# Design review: a minibinder against an SMI1/KNR4 family protein

The target was an SMI1/KNR4 family protein from Sphingomonadaceae.

Target sequence: MENGNRFIRKLPDDRSLGYLHKLFTPLDDAGLERLHQALEQPFPAEFSSFLQWSNGASLFDNKIYLFGGIGSLSRDLSPEKQQPISIDDNNRIFAATNGARWADGWRVIGSVVGWSSSYAIELHRDGRCAITSEQVARSMPSFTQCLSTVIDRVDACFSCDGIIDRSHAELESALASLIRPQ

Starting binder sequence: MTEKEKLKILLEVLLMKDKNNVERLITLKMFKGKFKDEESKKIVEELISELPFSEATVKRIEDFIAED

Predicted starting complex, target first:
């Protein structure tokens, strides 16, 4: 069993200075209600619970983004109080560009980012979760299963010291396998 | 929805006050494959490569969106 030390970027000497992962202040009930109104449907309970534990996340040195709610128009740009990538902003674009999926009940809640590639993480009102790239999607039964699959794939590209030890091409290939059944 | 309407919404989101360039890049990369016409595809790739955007580039794209 690996421990939490894997999640802290290790540097030479005693200057372990960076977390691979960033979490955010929990989303309150009012923030969640605003998101549900903007998205015109509630989230499945599993994702609502995640947002109320952490209002989005940035994982594995910005390779996995889970989006969150923004409760005000002002942004705190300090490193300790940075806001997540906005769920409602990205869903405004998603509704425009993915109208059929929007109408079916899909919403975008995150992204997986390679050197040249990007994949959306989408969540259906019935609890299914998908990884998508342009015209291809791989659907899984739940947010937890989807996130676990994404984390396992990205985690395999990191050394125990918290740095990527794969070439750009190897990373891109590993991420591309997310949209293929295993 | 027309390709120009999609592009207009994308640009509006990208230009929101105080939005940082990391978020802009993630958004651009996530949606770059969702345009069918070649000019919109070129515009999205241009925005990705230019980040941060110049005022001249933004103005040119706004003019393109406004054409009939």
């Amino acid at each position: 069993m690996e421990n939490g030390n894997r999640f802290i970027r290790k540097l030479p000497d005693d200057r372990s200075l960076g977390y691979l992962h960033k979490l955010f202040t929990p989303l309150d009930d009012a923030g969640l209600e605003r998101l549900h109104q903007a998205l015109e449907q509630p989230f499945p309970a599993e994702f609502s619970s995640f947002l109320q534990w952490s209002n989005g996340a940035s994982l594995f040195d910005n390779k996995i983004y889970l989006f969150g709610g923004i409760g005000s128009l002002s942004r705190d740009l300090s490193p300790e109080k940075q806001q997540p990538i906005s769920i409602d902003d990205n869903n405004r674009i998603f509704a425009a560009t993915n109208g059929a999926r929007w109408a079916d009940g899909w919403r975008v809640i995150g992204s997986v980012v390679g050197w040249s590639s990007s994949y959306a993480i989408e969540l259906h009102r019935d609890g299914r979760c998908a990884i998508t790239s342009e015209q291809v999607a791989r659907s899984m039964p739940s947010f937890t299963q989807c996130l676990s699959t994404v984390i396992d794939r990205v985690d395999a590209c990191f050394s125990c010291d918290g740095i990527i030890d794969r070439s750009h091409a190897e990373l891109e290939s590993a991420l591309a396998s997310l949209i293929r059944p295993q | 929805m027309t390709e120009k309407e999609k592009l207009k919404i994308l640009l509006e989101v990208l230009l929101m006050k105080d939005k940082n360039n990391v978020e802009r890049l993630i958004t651009l990369k996530m949606f770059k494959g969702k345009f069918k016409d070649e000019e919109s595809k070129k515009i999205v790739e241009e925005l990705i490569s230019e980040l941060p955007f110049s005022e001249a580039t933004v103005k040119r794209i706004e003019d393109f969106i406004a054409e009939d």

The structures and binding outcomes described here were all predicted, with no experimental measurements behind them.

## Trial 1: E12D

The replacement E12D, in the binder's first helix, left predicted affinity about the same, and the starting design remained the baseline. E12 had formed a salt bridge with target R92, which the shorter aspartate only just reached. The bridge therefore seemed to contribute little.

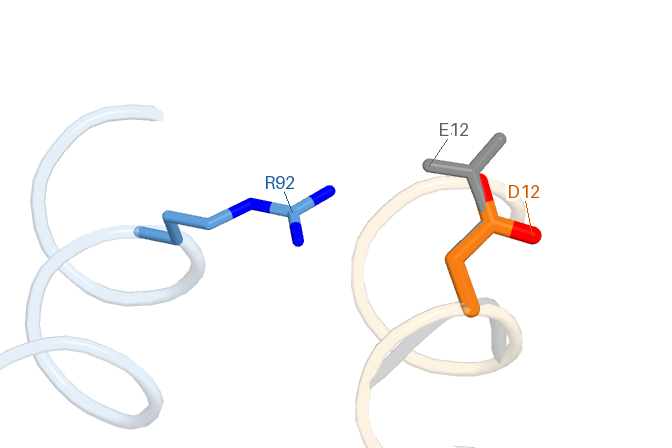
Binder replacement E12D beside target R92, with the old side chain in gray, the new one in orange and the target in blue. Throughout, dashed lines are the polar contacts of just the one model drawn; the description keeps to bonds found in a majority of the models.

## Trial 2: L10K and K19R

Together, L10K and K19R ranked far worse than the baseline and were dropped. Binder L10, in helix 1, had rested against target I93, while K19, in the following loop, paired with target D89. The variant could not be placed reliably on the target. Putting a charge against isoleucine was a plausible cause, but its effect could not be separated from that of K19R.

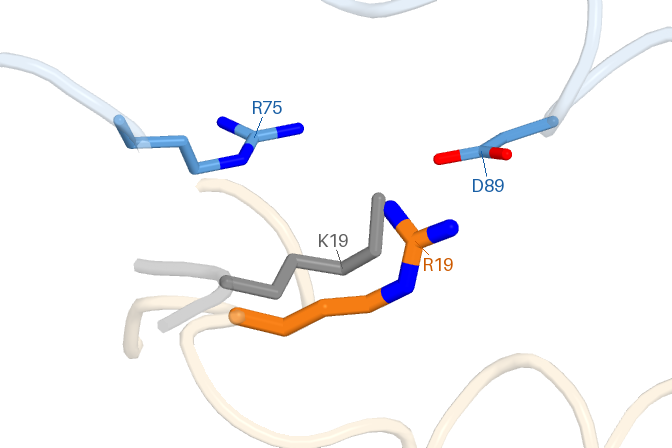
K19R, overlaid on the baseline pose, with target R75 and D89.

## Trial 3: M30K

Predicted binding was far weaker with M30K, so the baseline stood. From binder helix 2, M30 had nestled among target F67, N90, V108 and A120, a mostly nonpolar group. This patch may have tolerated a positive charge poorly, although the modelled complex was too uncertain to show where the lysine went.

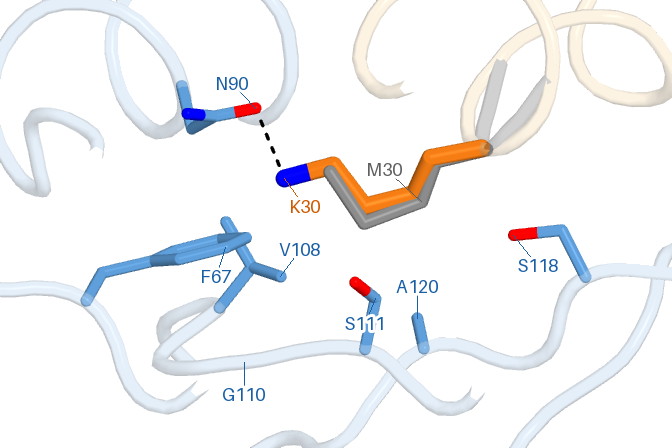
M30K among target residues including F67, N90, V108 and A120.

## Trial 4: V13H and K34Q

Combining V13H with K34Q gave much lower predicted affinity, and neither was kept. Binder V13, in helix 1, had touched target D89, R92 and I93, and K34, in helix 2, had lain against target T97 and N98. No dependable binding geometry emerged. Histidine may have been too bulky or polar for the valine's place, but the loss of lysine could also have mattered.

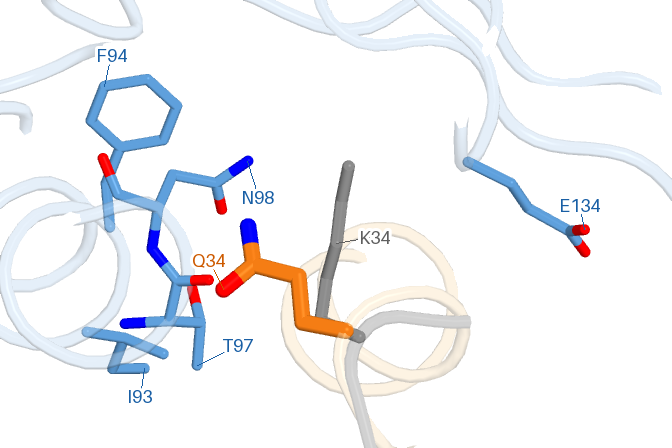
K34Q, overlaid on the baseline pose, near target T97, N98 and E134.

## Trial 5: F31I

On its own, F31I ranked far worse and was discarded. The ring of F31, in binder helix 2, had contacted target N90, I93 and F94, whereas the variant had no trustworthy placement. Since isoleucine is also hydrophobic, the position apparently depended on something more, perhaps the reach and flat face of an aromatic ring.

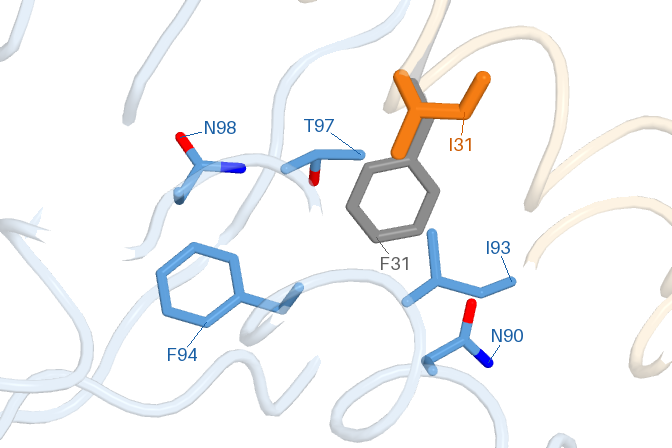
F31I with target N90, I93, F94, T97 and N98.

## Trial 6: L10A

The replacement L10A lowered predicted affinity sharply, leaving the baseline unchanged. The binder's position became uncertain, but alanine was probably too short to cover target I93 as leucine had. This trial showed that a change at binder position 10 could be costly without any added charge or change at K19.

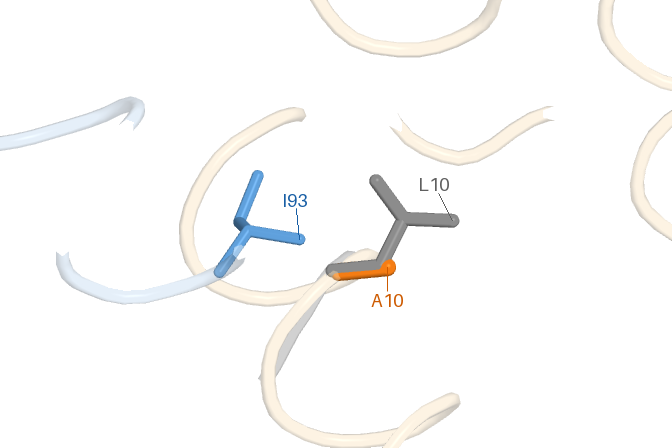
L10A, overlaid on the baseline pose, opposite target I93.

## Trial 7: K19D

With K19D, predicted binding was much weaker, and the lysine stayed. This binder loop residue had made a salt bridge to target D89. Aspartate would have exchanged that attraction for repulsion between carboxylates, a likely explanation, though there was no reliable model of the new complex to confirm it.

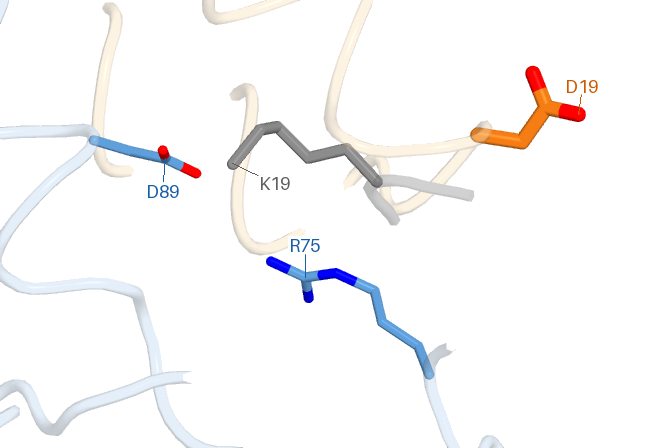
K19D, superimposed on the baseline pose, with target R75 and D89.

## Trial 8: K6L and E12R

The helix 1 pair K6L and E12R ranked far worse and was set aside. Binder K6 had leaned on target T97, and E12 had paired with target R92; the new contacts could not be established. Weakening that pairing had been harmless in trial 1, but an arginine facing R92 might have repelled it. Leucine at position 6 could equally have contributed.

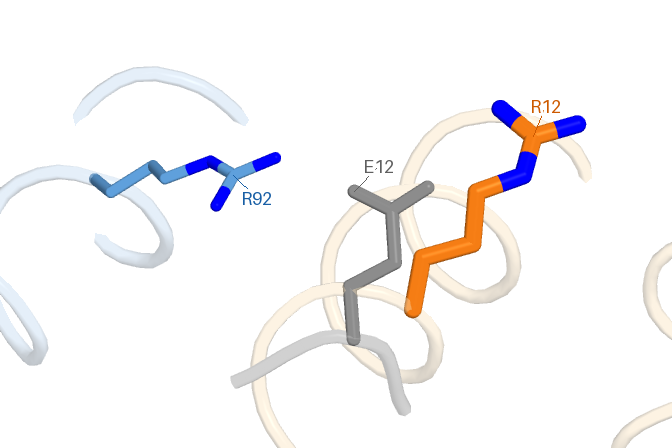
E12R, superimposed on the baseline pose, beside target R92.

## Trial 9: M16Q and M30R

Predicted affinity was far lower for M16Q with M30R, and neither went forward. Binder M16, in the loop, had lain against target D89, while M30 occupied the patch around target F67 and V108. The variant found no convincing docked position. The result echoed M30K and again suggested trouble with a long, positive side chain at position 30, though M16Q was never tested alone.

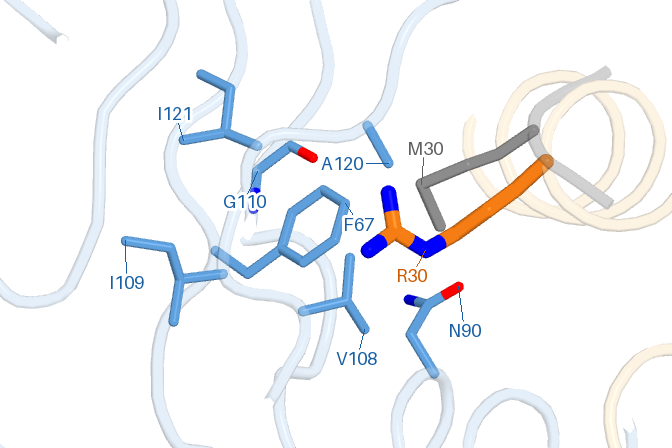
M30R, overlaid on the baseline pose, among target residues including F67, N90, V108 and A120.

## Trial 10: K6Q

With K6Q, predicted binding was far stronger, and this design became the baseline. Lysine at this helix 1 position had rested only on target T97. Glutamine kept that contact, also touched target A96 and formed a hydrogen bond to its backbone. The gain plausibly came from a neutral amide of suitable length fastening the binder to this part of the target helix.

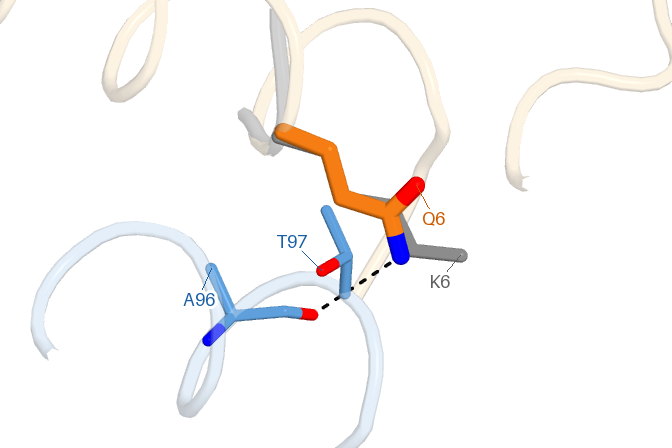
K6Q beside target A96 and T97.

## Trial 11: I9V and F35Y

Adding I9V and F35Y left the ranking essentially unchanged, so neither was adopted. In binder helix 1, I9 had contacted target R92 and I93, whereas valine met I93 and A96. In the loop after helix 2, F35 had only grazed target T97, and tyrosine settled against it. Elsewhere, binder Q6 lost its hydrogen bond to the A96 backbone, and binder K34 lost its contact with T97 and its hydrogen bond to target N98. Gains and losses may have cancelled.

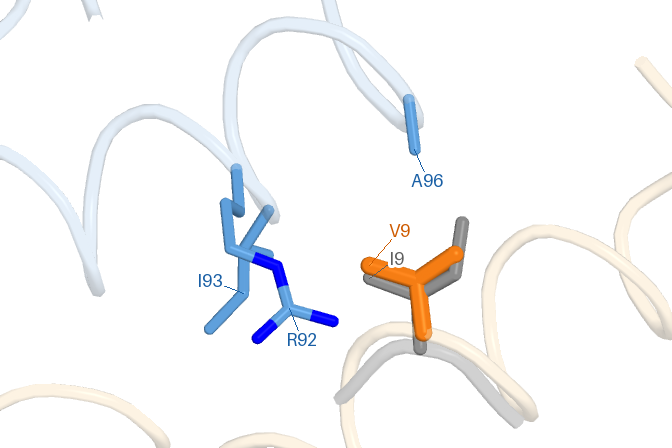
I9V with target R92, I93 and A96.

## Trial 12: M30E

The M30E variant ranked better and became the baseline, carrying Q6 with it. Methionine had contacted target F67, N90, V108 and A120. Glutamate retained only A120 of these but gained a hydrogen bond to target S111, which may have outweighed the lost packing. Charge as such was evidently not the obstacle for lysine or arginine here: its sign, or the ability to accept a hydrogen bond, seemed to matter more.

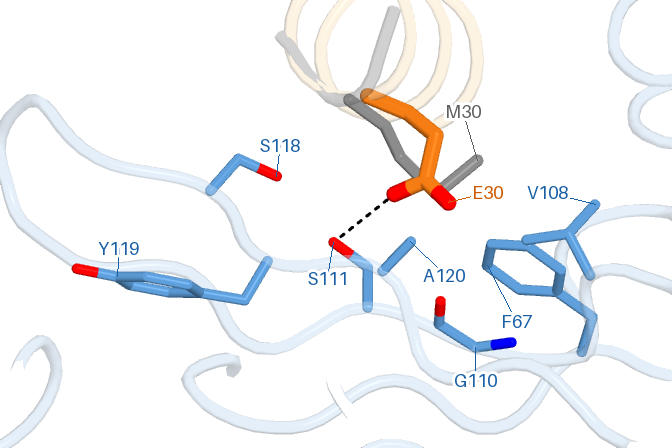
M30E among target residues including F67, V108, S111 and A120.

## Trial 13: I26V and E30M

Pairing I26V with the reversion E30M gave higher predicted affinity and a new baseline. In binder helix 2, I26 had touched target Y65, I85 and V113; valine kept Y65 and I85 but met F67 in place of V113. The restored methionine gave up the bond to target S111 and regained F67, N90 and V108 alongside A120.

This design differed from that of trial 10 only by I26V, so the advance over that earlier baseline belonged to valine. The smaller side chain perhaps let the helix sit more snugly near target F67. Valine was not tried alongside E30.

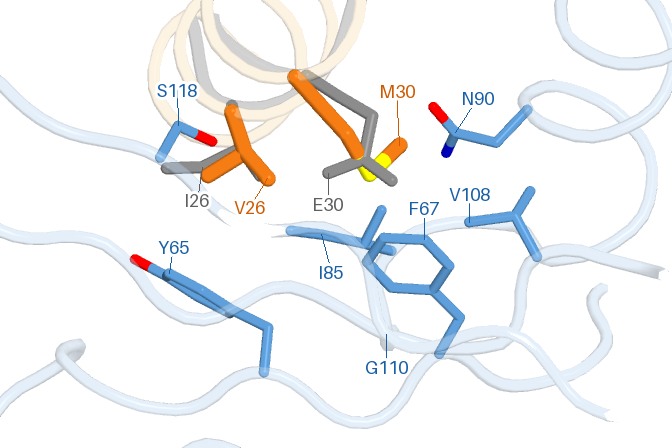
I26V and E30M with target residues including Y65, F67, I85, N90 and V108.

## Trial 14: K19Y

The replacement K19Y made predicted binding far weaker and was not retained. Binder K19 had paired with target D89 while lying near the like charge of target R75. Tyrosine instead lay against R75 and hydrogen-bonded to target N90. Binder K29 also gained a hydrogen bond to the backbone of target W115, while binder E23 lost both its bond to the backbone of target S86 and its unfavorable closeness to D89. As with K19D, removal of the salt bridge was a likely cost, and the new contacts apparently did not repay the losses.

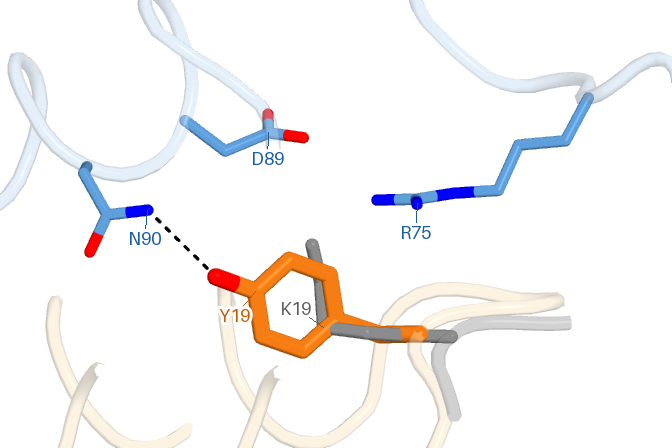
K19Y with target R75, D89 and N90.

## Trial 15: L10V

The L10V variant ranked far worse, and the baseline held. Valine still touched target I93, as leucine had, so the contacts alone did not explain the drop. Taken with L10A, the result suggested that leucine's length and shape mattered at this binder position.

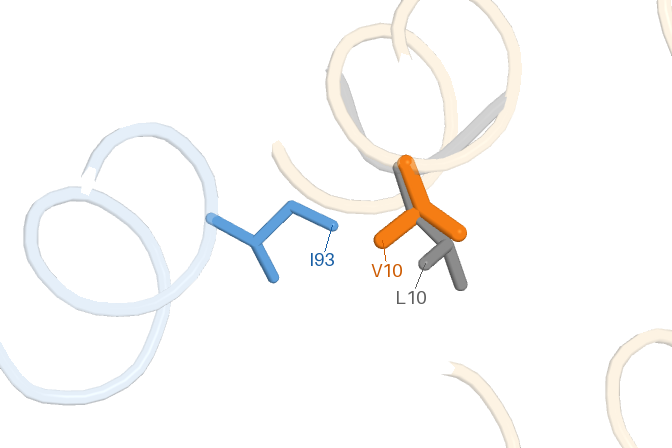
L10V opposite target I93.

## Trial 16: M30F and F35R

Predicted affinity was much lower with M30F and F35R, and both were rejected. Binder M30 had fitted among target F67, N90, V108 and A120, while F35 had made only glancing contact with target T97. The variant's binding mode was unresolved. A rigid ring may not have fitted where flexible methionine did, but the new arginine could also have been responsible.

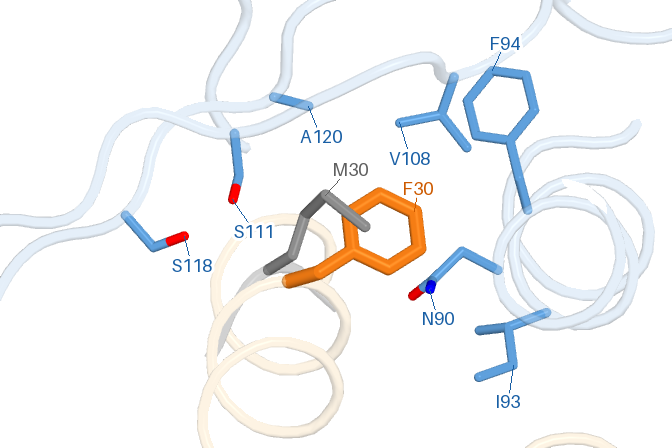
M30F among target residues including N90, V108, S111 and A120.

## The final design

The best design came from trial 13. It carried K6Q and I26V, ranked far better than the start, and had a confidently predicted interface.

Final binder sequence: MTEKEQLKILLEVLLMKDKNNVERLVTLKMFKGKFKDEESKKIVEELISELPFSEATVKRIEDFIAED

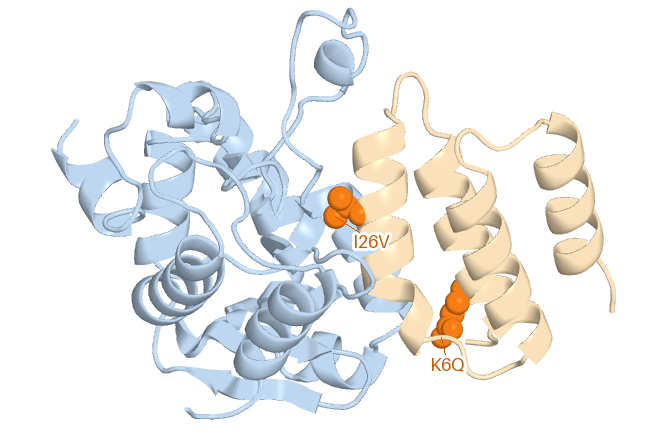
The final complex, with the target in pale blue, the binder in pale orange and the side chains changed by K6Q and I26V as orange spheres.

## What this target wanted from a binder

The predictions favored well-fitted hydrophobic side chains against the target helix bearing I93 and F94. Binder L10 and F31 were the clearest cases, since even smaller nonpolar replacements ranked far worse. Binder I9 and V13 covered the same helix, though neither was varied alone.

Against target Y65, F67 and I85, the predictions preferred valine to isoleucine at binder position 26. Position 30 accepted either methionine, for nonpolar packing, or glutamate, for a hydrogen bond to target S111. Glutamate ranked better in the presence of I26, which left its combination with V26 worth testing.

Among polar contacts, the predictions favored glutamine at binder position 6, reaching the backbone of target A96, and lysine at position 19, paired with target D89. Either acidic residue served at position 12, opposite target R92. Binder E23, T27 and K34 added modelled hydrogen bonds whose individual worth remained unknown.

The changes to avoid, on these predictions, were shortening binder L10, trading the F31 ring for isoleucine, replacing K19 with an acidic or aromatic residue, and placing lysine at position 30. Arginine or phenylalanine at 30, histidine at 13 and arginine at 12 or 19 also appeared in much worse-ranked designs, but always with another replacement, so the case against each was less certain.